Mutations in a nanobody directed at an archaeal ArnR1-like winged helix-turn-helix domain

The surface covered by the nanobody spanned helices and adjoining strands of the target, an archaeal ArnR1-like winged helix-turn-helix domain-containing protein. All structures and effects on binding described here came from computational prediction, and none was measured in the laboratory.

Target sequence: MHYKREGLDIIMMLLSSMKERRTITQIMHAARLDTRTSSKYVQILLKRGLIERIDDGGGRVCYNITEKGSRFLLLCEELKNILKDNASEEISLIYI

Starting nanobody: QVQLQESGGGLVQAGGSLRLSCAASGSVSLIMEAGWYRQAPGKQRELVAHSLSPDSIDYADSVKGRFTISRDNAKNTVYLQMNSLKPEDTAVYYCNAVVILDSPSAYDYWGQGTQVTVSS

Here is the predicted structure of the unmutated complex.
């Protein structure tokens, strides 16, 4: 499966925002997405086990990042830092 | 608000087929997750089929290959096609869904149940 770079950025932003319990309204706001697109991302994240559903009493549904999701987010952040910071300076330190 | 209304239950001979429907009515924007559960007398309610999304579906082992969950998003309706029915499939079948309202909020709803009786 290939994610576009824009899609990965959205996923990272959503996971970061869901370090705290979030409703679908809060997710839509954080990502500036409509209901349908937000639902698709939430479904992807649920399928991959990166977030979990939490009942908030009275039947209201919220979402929160899982341990797997937190690890995924950390690795994605490290990957982006490597791509941004794998400039000659780090490579020079290794090979000099 | 939102109501889930099951239909399509009834009496059928073993080997027969039934199609259950679960229509979500009210201020529904879309259905996130949907599932079918069943409960036979004296037993605990058990999962039959769960659709996390149209592309991510899970079935109980006892119904794999015989039952199919599907959706019609334009009608906000979830279906359970039940083929090759057996007497042990006799139960009350309940629809469950996580529905996004027009406001928009996400809520977990249950239907009232529909009886399925499979005679030998």
């Amino acid at each position: 499966m290939h994610y576009k770079r824009e899609g990965l950025d959205i996923i990272m932003m959503l996971l970061s925002s869901m370090k705290e319990r979030r409703t679908i309204t809060q997710i839509m706001h954080a990502a500036r997405l409509d209901t349908r697109t937000s639902s698709k991302y939430v479904q992807i994240l649920l399928k991959r086990g990166l977030i979990e559903r939490i009942d908030d009493g009275g039947g209201r549904v919220c979402y929160n990042i899982t341990e797997k999701g937190s690890r995924f987010l950390l690795l994605c952040e490290e990957l982006k830092n490597i791509l941004k910071d794998n400039a000659s300076e780090e490579i020079s330190l290794i090979y000099i | 608000q939102v109501q889930l209304q099951e239909s399509g239950g009834g009496l059928v001979q073993a080997g027969g087929s039934l199609r259950l429907s679960c229509a979500a009515s009210g201020s529904v924007s879309l259905i996130m997750e949907a599932g079918w559960y069943r409960q036979a007398p004296g037993k605990q309610r058990e999962l039959v089929a769960h659709s996390l999304s149209p592309d991510s579906i899970d079935y109980a082992d006892s119904v794999k290959g015989r039952f199919t969950i599907s959706r019609d998003n334009a009608k906000n309706t979830v279906y359970l096609q039940m083929n090759s029915l057996k007497p042990e499939d006799t139960a009350v079948y309940y629809c469950n869904a996580v529905v996004i309202l027009d406001s928009p909020s996400a809520y977990d709803y249950w239907g009232q149940g529909t009886q399925v009786t499979v005679s030998s």

Residues were numbered sequentially along each chain, without an antibody numbering scheme. Mutations were confined to the nanobody's binding loops, CDR1 to CDR3. Each variant was built from and compared with the parent, the best design up to that point.

Variant 1. Ser29Gln + Ser105Glu replaced a CDR1 serine that grazed target Thr35 and a CDR3 serine that grazed target Ile24 and Thr25. The predicted effect was a large improvement, and this variant became the parent. Gln29 lay against target Thr35 and hydrogen-bonded to it, while Glu105 hydrogen-bonded to target Thr23 and Thr25 and rested against Thr23 and Arg60. Longer polar side chains probably reached partners that serine could not, although their contributions were not separated.

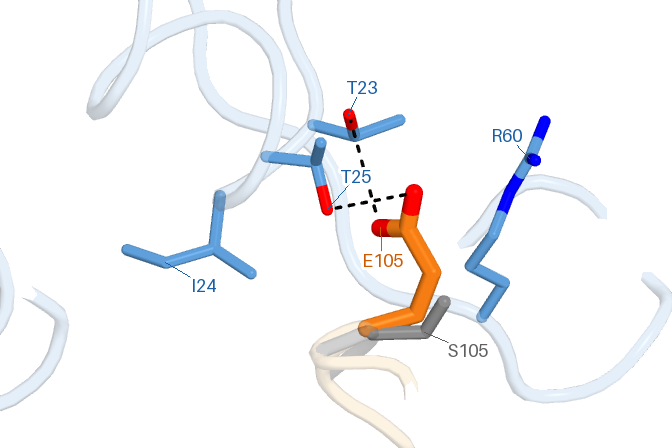
Ser105Glu beside target Thr23, Ile24, Thr25 and Arg60, with the old side chain in gray, the new one in orange and target residues in blue. Dashes in these pictures mark polar contacts in a single prediction; only those that persist from model to model count as bonds in the text.

Variant 2. Glu33Asn altered a CDR1 residue that formed a salt bridge with target Arg53. It was a predicted loss for binding and was dropped. Asn33 made no lasting contact, and although nanobody Asp108 now touched Arg53, this apparently did not make up for the missing charge pair.

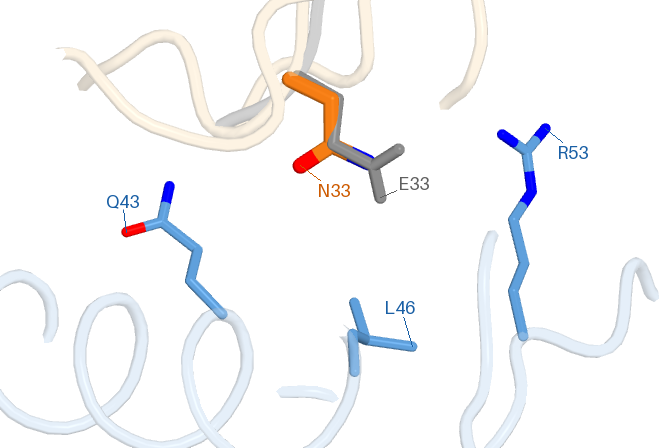
Glu33Asn with target Gln43, Leu46 and Arg53.

Variant 3. Ser56Thr + Val98Ala + Asp108Ser changed a CDR2 contact with target Lys47, a CDR3 contact with target Arg53 and Val61, and a CDR3 acid that lay near target Asp55 while bonding backbone to backbone with Gly59. With these mutations, the complex was predicted to be tighter, and all three were carried forward. Thr56 stayed against Lys47, Ala98 only brushed its partners, and Ser108 kept the backbone bond while adding a hydrogen bond to Arg53. Relief of repulsion from Asp55 was a plausible cause, but no mutation was tested alone.

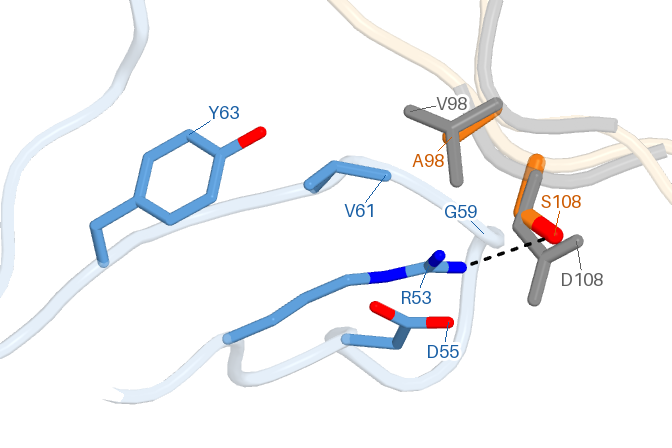
Asp108Ser and Val98Ala with target Arg53, Asp55, Gly59, Val61 and Tyr63.

Variant 4. Glu33Asp shortened the acid paired with target Arg53. Compared with the parent, the variant showed a large loss of predicted affinity and was discarded. The salt bridge survived, but nanobody Ala106 lost contact with target Ile24. The shorter side chain may have reached Arg53 only by shifting the nanobody, suggesting that length mattered as well as charge.

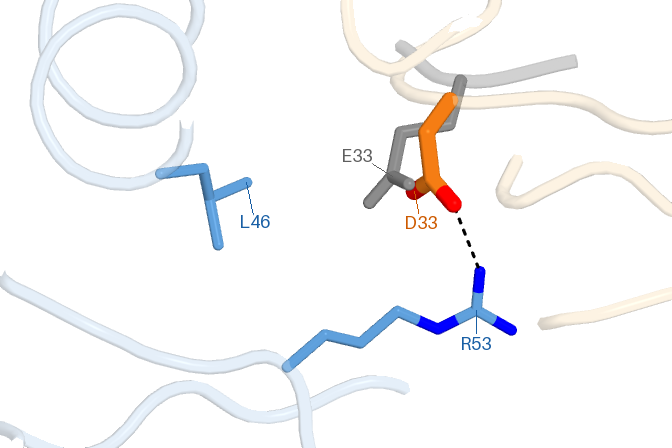
Glu33Asp with target Leu46 and Arg53.

Variant 5. Leu30Val + Ile31Gly + Tyr107Arg replaced CDR1 residues in light contact with target Thr35, Arg36 and Ser39 (Leu30) and Gln43 (Ile31), and a CDR3 tyrosine lying against target Gly59 and Arg60. Predicted binding was sharply down, and the parent was kept. The nanobody could not be placed reliably. An arginine beside target Arg60 might have been repelled, and glycine might have loosened CDR1, but neither idea could be checked.

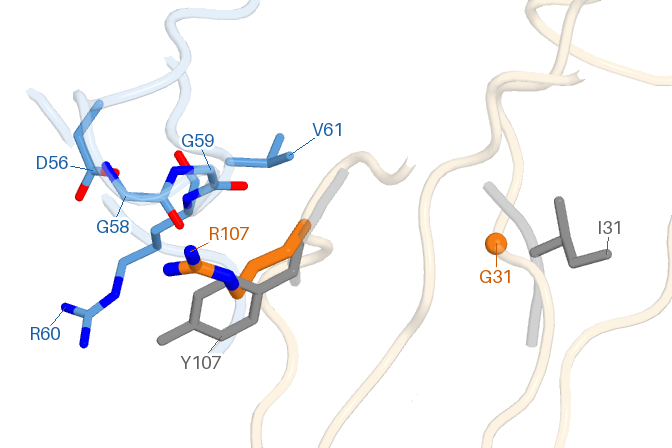
Tyr107Arg and Ile31Gly, with the variant laid onto the parent's pose, near target Asp56, Gly58, Gly59, Arg60 and Val61.

Variant 6. Tyr107Thr by itself exchanged the ring that covered target Gly59 and Arg60. The model indicated a severe impairment, and the mutation was not retained. Thr107 made only glancing contact with target Gly59 and Val61. A broad aromatic ring can lie over a glycine backbone and along an arginine side chain, and threonine was probably too small to do so.

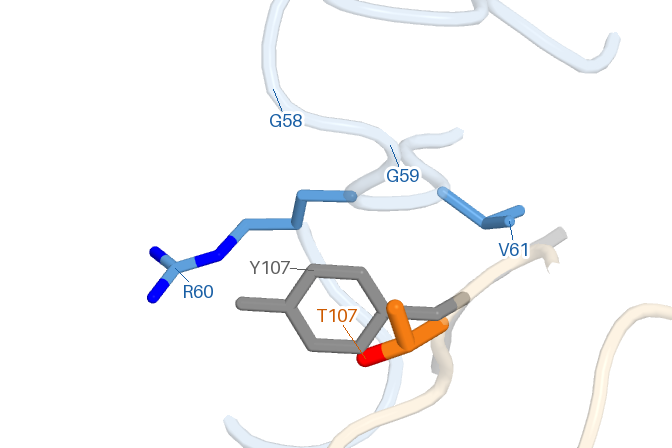
Tyr107Thr with target Gly58, Gly59, Arg60 and Val61.

Variant 7. Leu52Ala + Ser53Thr + Tyr107Ser changed the CDR2 leucine against target Leu46 and Lys47, the adjacent serine against target Gln43, and the tyrosine again. The combination was a large predicted loss for binding and was set aside. No dependable binding mode emerged. Losing the ring may have sufficed, given variant 6, so the CDR2 mutations could not be judged.

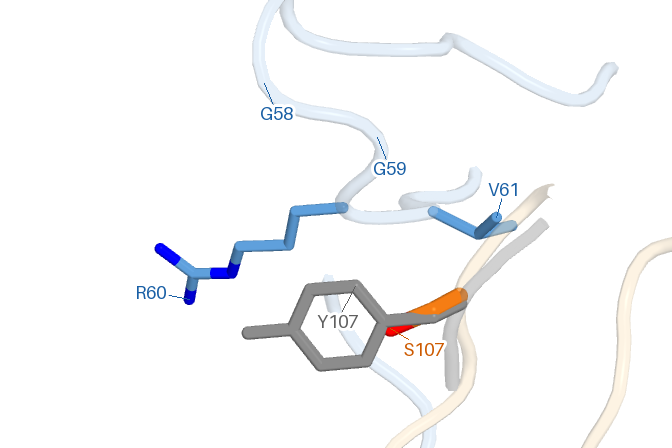
Tyr107Ser with target Gly58, Gly59, Arg60 and Val61.

Variant 8. Asp58Thr + Glu105Asp + Ala106Leu involved a CDR2 residue without steady contacts, the glutamate then bonded to target Thr25, and a CDR3 alanine that touched target Ile24 and paired its backbone with Val61. When these were introduced, the modelled complex was weaker, and the parent stood. Thr58 remained unengaged, Asp105 kept the Thr25 bond and gained a salt bridge to target Arg60, and Leu106 added side-chain contacts with target Val61 and Tyr63. Nanobody Ile100 left Ile24, perhaps crowded out by the leucine, but the largely richer contacts did not explain the result.

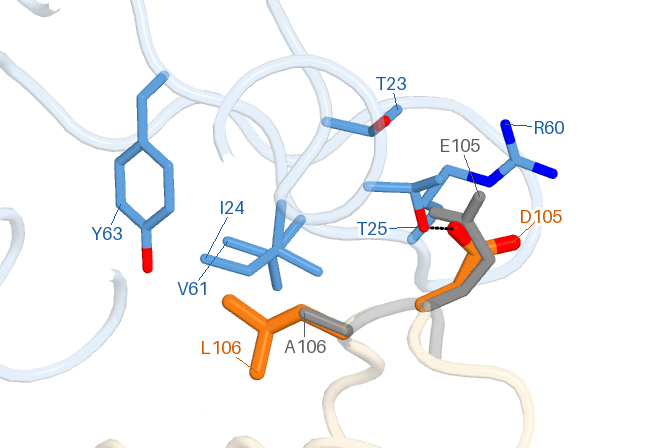
Ala106Leu and Glu105Asp with target Thr23, Ile24, Thr25, Arg60, Val61 and Tyr63.

Variant 9. Ser108Ala removed the hydroxyl from a residue that hydrogen-bonded to target Arg53 and, through its backbone, to Gly59. Relative to the parent, predicted affinity was essentially unchanged, and serine was kept. Ala108 retained only the backbone bond. The bond to Arg53 thus seemed dispensable, with either small, uncharged residue suiting the neighborhood of target Asp55.

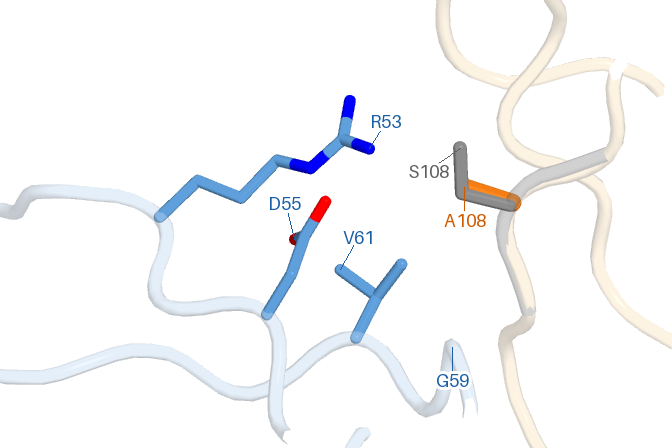
Ser108Ala with target Arg53, Asp55, Gly59 and Val61.

Variant 10. Leu101Asp placed a charge at a CDR3 position that had no steady contact with the target. Computed binding was up, and this variant became the parent. Asp101 made no lasting contact either, but nanobody Pro104 gained a backbone hydrogen bond to target Thr25, while Ile100 moved off target Ile24. The effect was presumably indirect, perhaps through the shape of the loop.

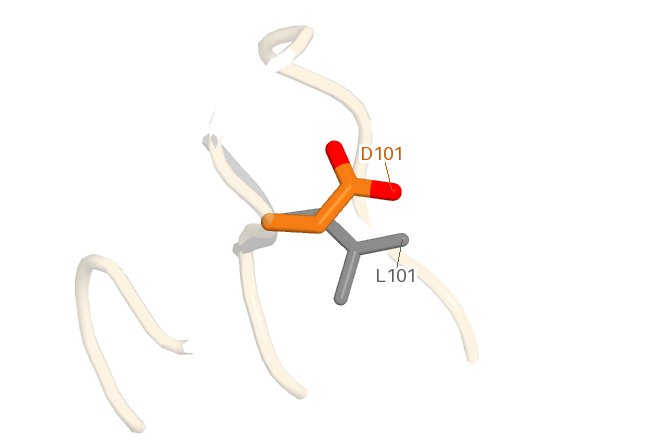
Leu101Asp, with no target residue close enough to be drawn.

Variant 11. Leu30Ile + Tyr107Thr + Ser108Gly altered the leucine skimming target Thr35, Arg36 and Ser39, the tyrosine over Gly59 and Arg60, and the serine bonded to Arg53 and Gly59. A major impairment was predicted, and the set was rejected. The position of the nanobody became uncertain. Tyr107Thr had been costly alone and was the likeliest cause, although glycine could also have made the loop more flexible.

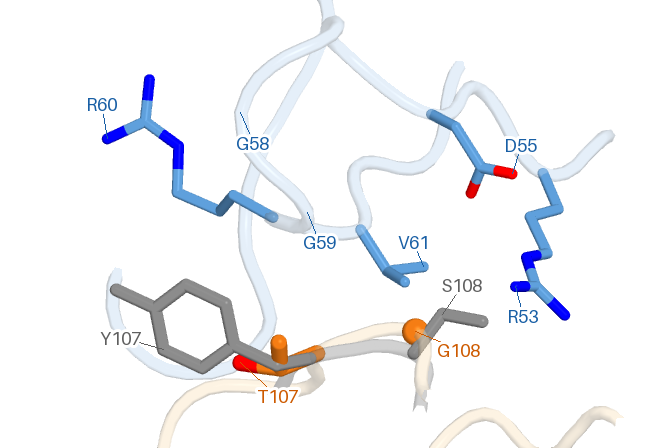
Ser108Gly and Tyr107Thr with target Arg53, Asp55, Gly58, Gly59, Arg60 and Val61.

Variant 12. Met32Thr replaced a CDR1 side chain that rested on target Ser39 and Val42, its backbone hydrogen-bonded to Gln43. This was a loss for binding in the model, so methionine stayed. Thr32 preserved the backbone bond but not the side-chain contacts, probably because it was too short to fill the space along the helix.

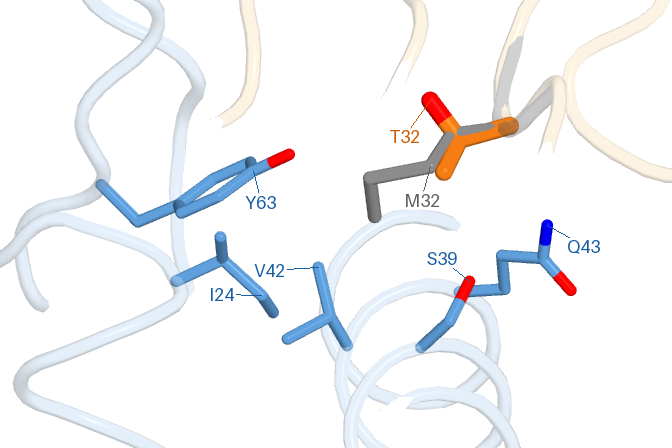
Met32Thr with target Ile24, Ser39, Val42, Gln43 and Tyr63.

Variant 13. Met32Asp put an acid in the same place against target Ser39 and Val42. The resulting complex was predicted to be much weaker, and the parent was unchanged. Asp32 hydrogen-bonded to target Ser39, Gln43 and Tyr63, while nanobody Leu52 lost a backbone bond to Gln43. The new bonds probably could not repay the loss of nonpolar contact and the cost of partly burying a charge.

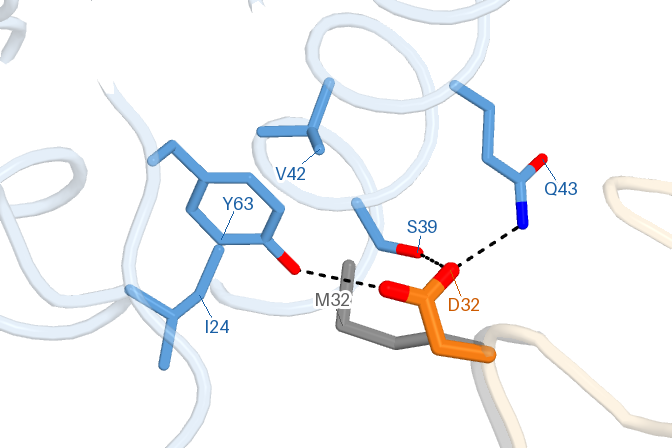
Met32Asp with target Ile24, Ser39, Val42, Gln43 and Tyr63.

Variant 14. Leu52Phe enlarged the residue that lay against target Leu46 and Lys47 and made a backbone bond to Gln43. Against the parent, the variant showed a steep fall in computed affinity and was not pursued. Phe52 kept Gln43 and Leu46 but lost Lys47. Elsewhere, the salt bridge from nanobody Glu33 to target Arg53 disappeared, as did the side-chain contact of Ala106 with target Val61. The bulkier ring may have disturbed how the nanobody sat.

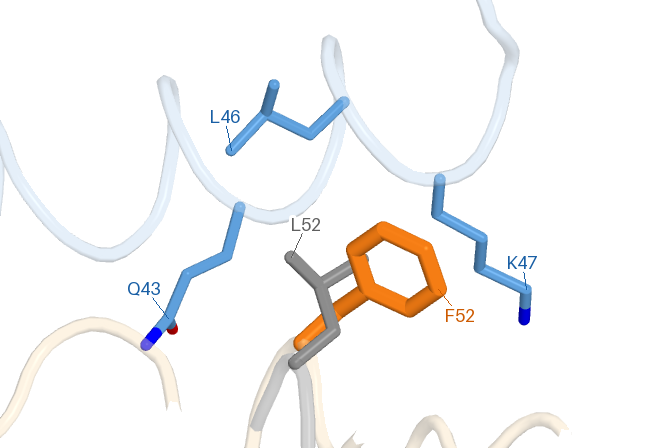
Leu52Phe with target Gln43, Leu46 and Lys47.

Variant 15. Ala106Tyr + Tyr107Trp enlarged both the alanine paired with target Val61 and the tyrosine over Gly59 and Arg60. Predicted binding was far down, and neither mutation was adopted. No trustworthy complex was obtained. Crowding where CDR3 met the target strand was a possible reason, but it could not be assigned to either residue.

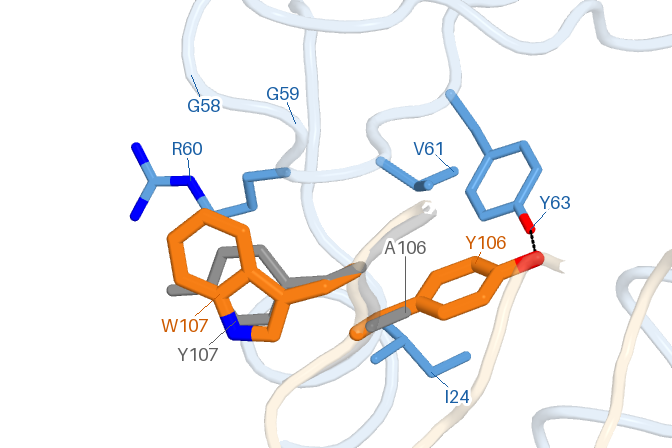
Ala106Tyr and Tyr107Trp with target Ile24, Gly58, Gly59, Arg60, Val61 and Tyr63.

Variant 16. Leu30Phe + Thr56Val changed the leucine at the edge of target Thr35, Arg36 and Ser39 and the threonine against target Lys47. The prediction was a probable wash, and the parent was retained. Phe30 settled onto all three helix residues, and Val56 held Lys47. Nanobody Gln29 and Ile100 lost target Thr35, whereas Pro104 gained it and Ile100 returned to target Ile24. These exchanges appeared to cancel.

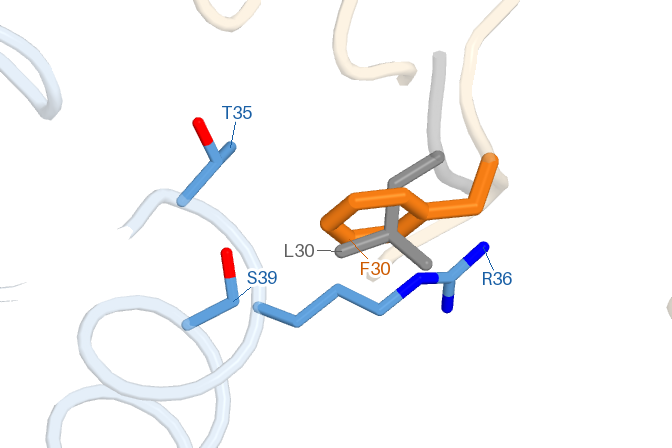
Leu30Phe with target Thr35, Arg36 and Ser39.

Variant 17. Thr56Pro replaced the same CDR2 contact with target Lys47. It was a large computed loss for binding and was discarded. Pro56 had no steady partner, nanobody Met32 and Ser53 lost their interactions with target Gln43, and Ala106 lost its side-chain contact with target Val61. Since serine, threonine and valine had all reached Lys47, proline's constrained backbone probably distorted the loop.

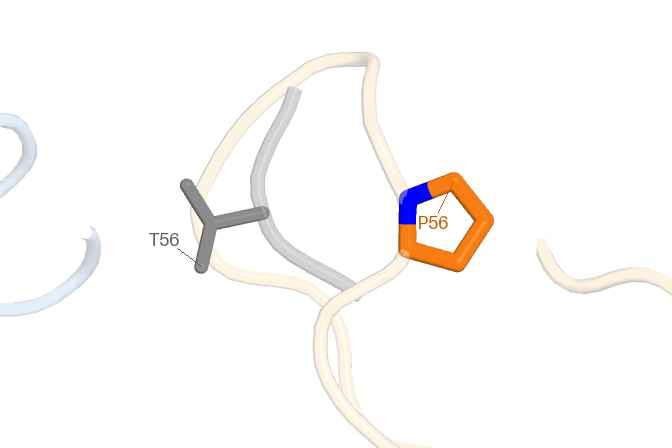
Thr56Pro, with the parent laid onto the variant's pose and no target residue close enough to be drawn.

Variant 18. Pro104His altered a CDR3 residue that lay against target Met28 and made a backbone bond to Thr25. With histidine introduced, the predicted complex was weaker, and proline was kept. His104 retained the backbone bond and hydrogen-bonded to target Thr35 but left Met28. The nonpolar contact, and perhaps the stiffness of proline, seemed worth more than the added bond.

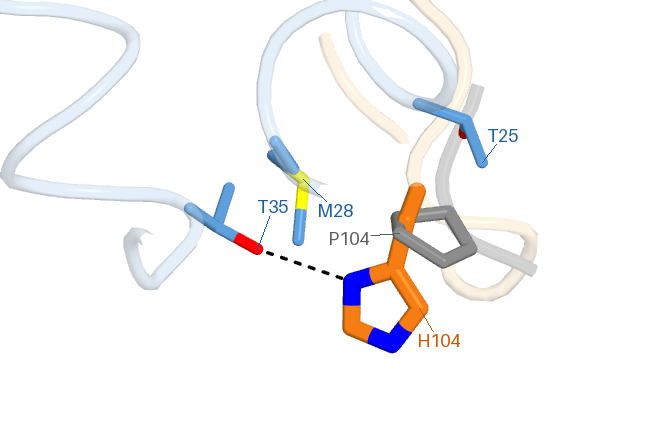
Pro104His with target Thr25, Met28 and Thr35.

Variant 19. Leu52Phe + Ala98Met + Tyr107Phe changed the leucine at target Gln43, Leu46 and Lys47, the alanine brushing Arg53 and Val61, and the tyrosine over Gly59 and Arg60. Compared with the parent, the variant showed a large loss of expected affinity and was rejected. Phe107 kept the tyrosine's contacts, Met98 lay against Arg53, and nanobody Asp58 gained a salt bridge to Lys47. Phe52 touched Leu46 and Lys47 but lost its bond to Gln43, and nanobody Ser108 lost its bond to Arg53. Leu52Phe, damaging alone, could have explained the result, leaving the value of the tyrosine hydroxyl unresolved.

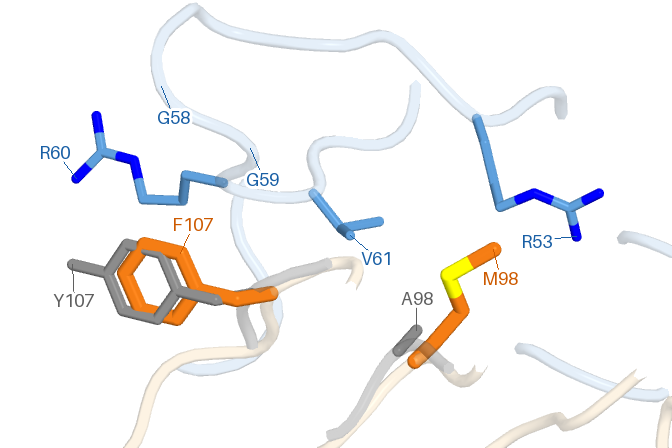
Tyr107Phe and Ala98Met with target Arg53, Gly58, Gly59, Arg60 and Val61.

The best design was variant 10, which carried Ser29Gln + Ser56Thr + Val98Ala + Leu101Asp + Ser105Glu + Asp108Ser. Its interface was modelled with confidence, and it was predicted to bind far better than the starting nanobody.

Final nanobody: QVQLQESGGGLVQAGGSLRLSCAASGSVQLIMEAGWYRQAPGKQRELVAHSLSPDTIDYADSVKGRFTISRDNAKNTVYLQMNSLKPEDTAVYYCNAAVIDDSPEAYSYWGQGTQVTVSS

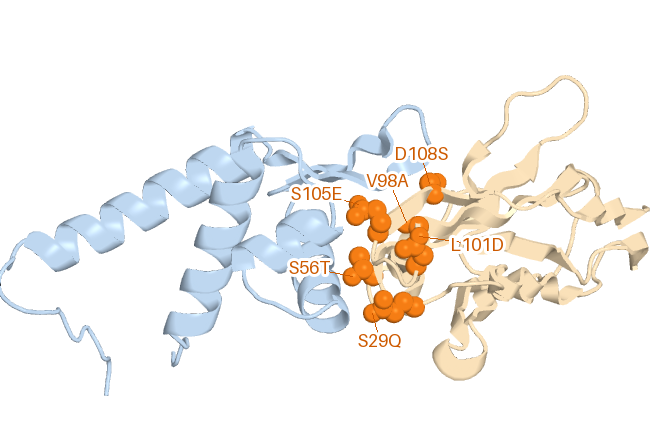
The whole final complex, with the target in pale blue, the nanobody in pale orange and side chains that differ from the start as orange spheres.

Along the target's strands and adjoining loop, the predictions favored a CDR3 that paired its backbone with Val61 and Gly59. This segment did best with alanine at nanobody position 106, tyrosine at 107 over target Gly59 and Arg60, and a small, uncharged residue at 108 near target Asp55. Target Arg53 was best met by the full length of nanobody Glu33.

On the helices, the predictions favored nonpolar side chains of fitting size: nanobody Met32 against target Ser39 and Val42, Leu52 against target Leu46 and Lys47, and Pro104 against target Met28. Long polar residues at nanobody positions 29 and 105, assessed as a pair, suited the target's threonines, and aspartate was preferred to leucine at the non-contacting position 101. The predictions disfavored removing the ring at 107, shortening or neutralizing Glu33, short polar residues at 32, phenylalanine at 52 and proline at 56. At 32 and 104, extra hydrogen bonds did not compensate for lost nonpolar contact.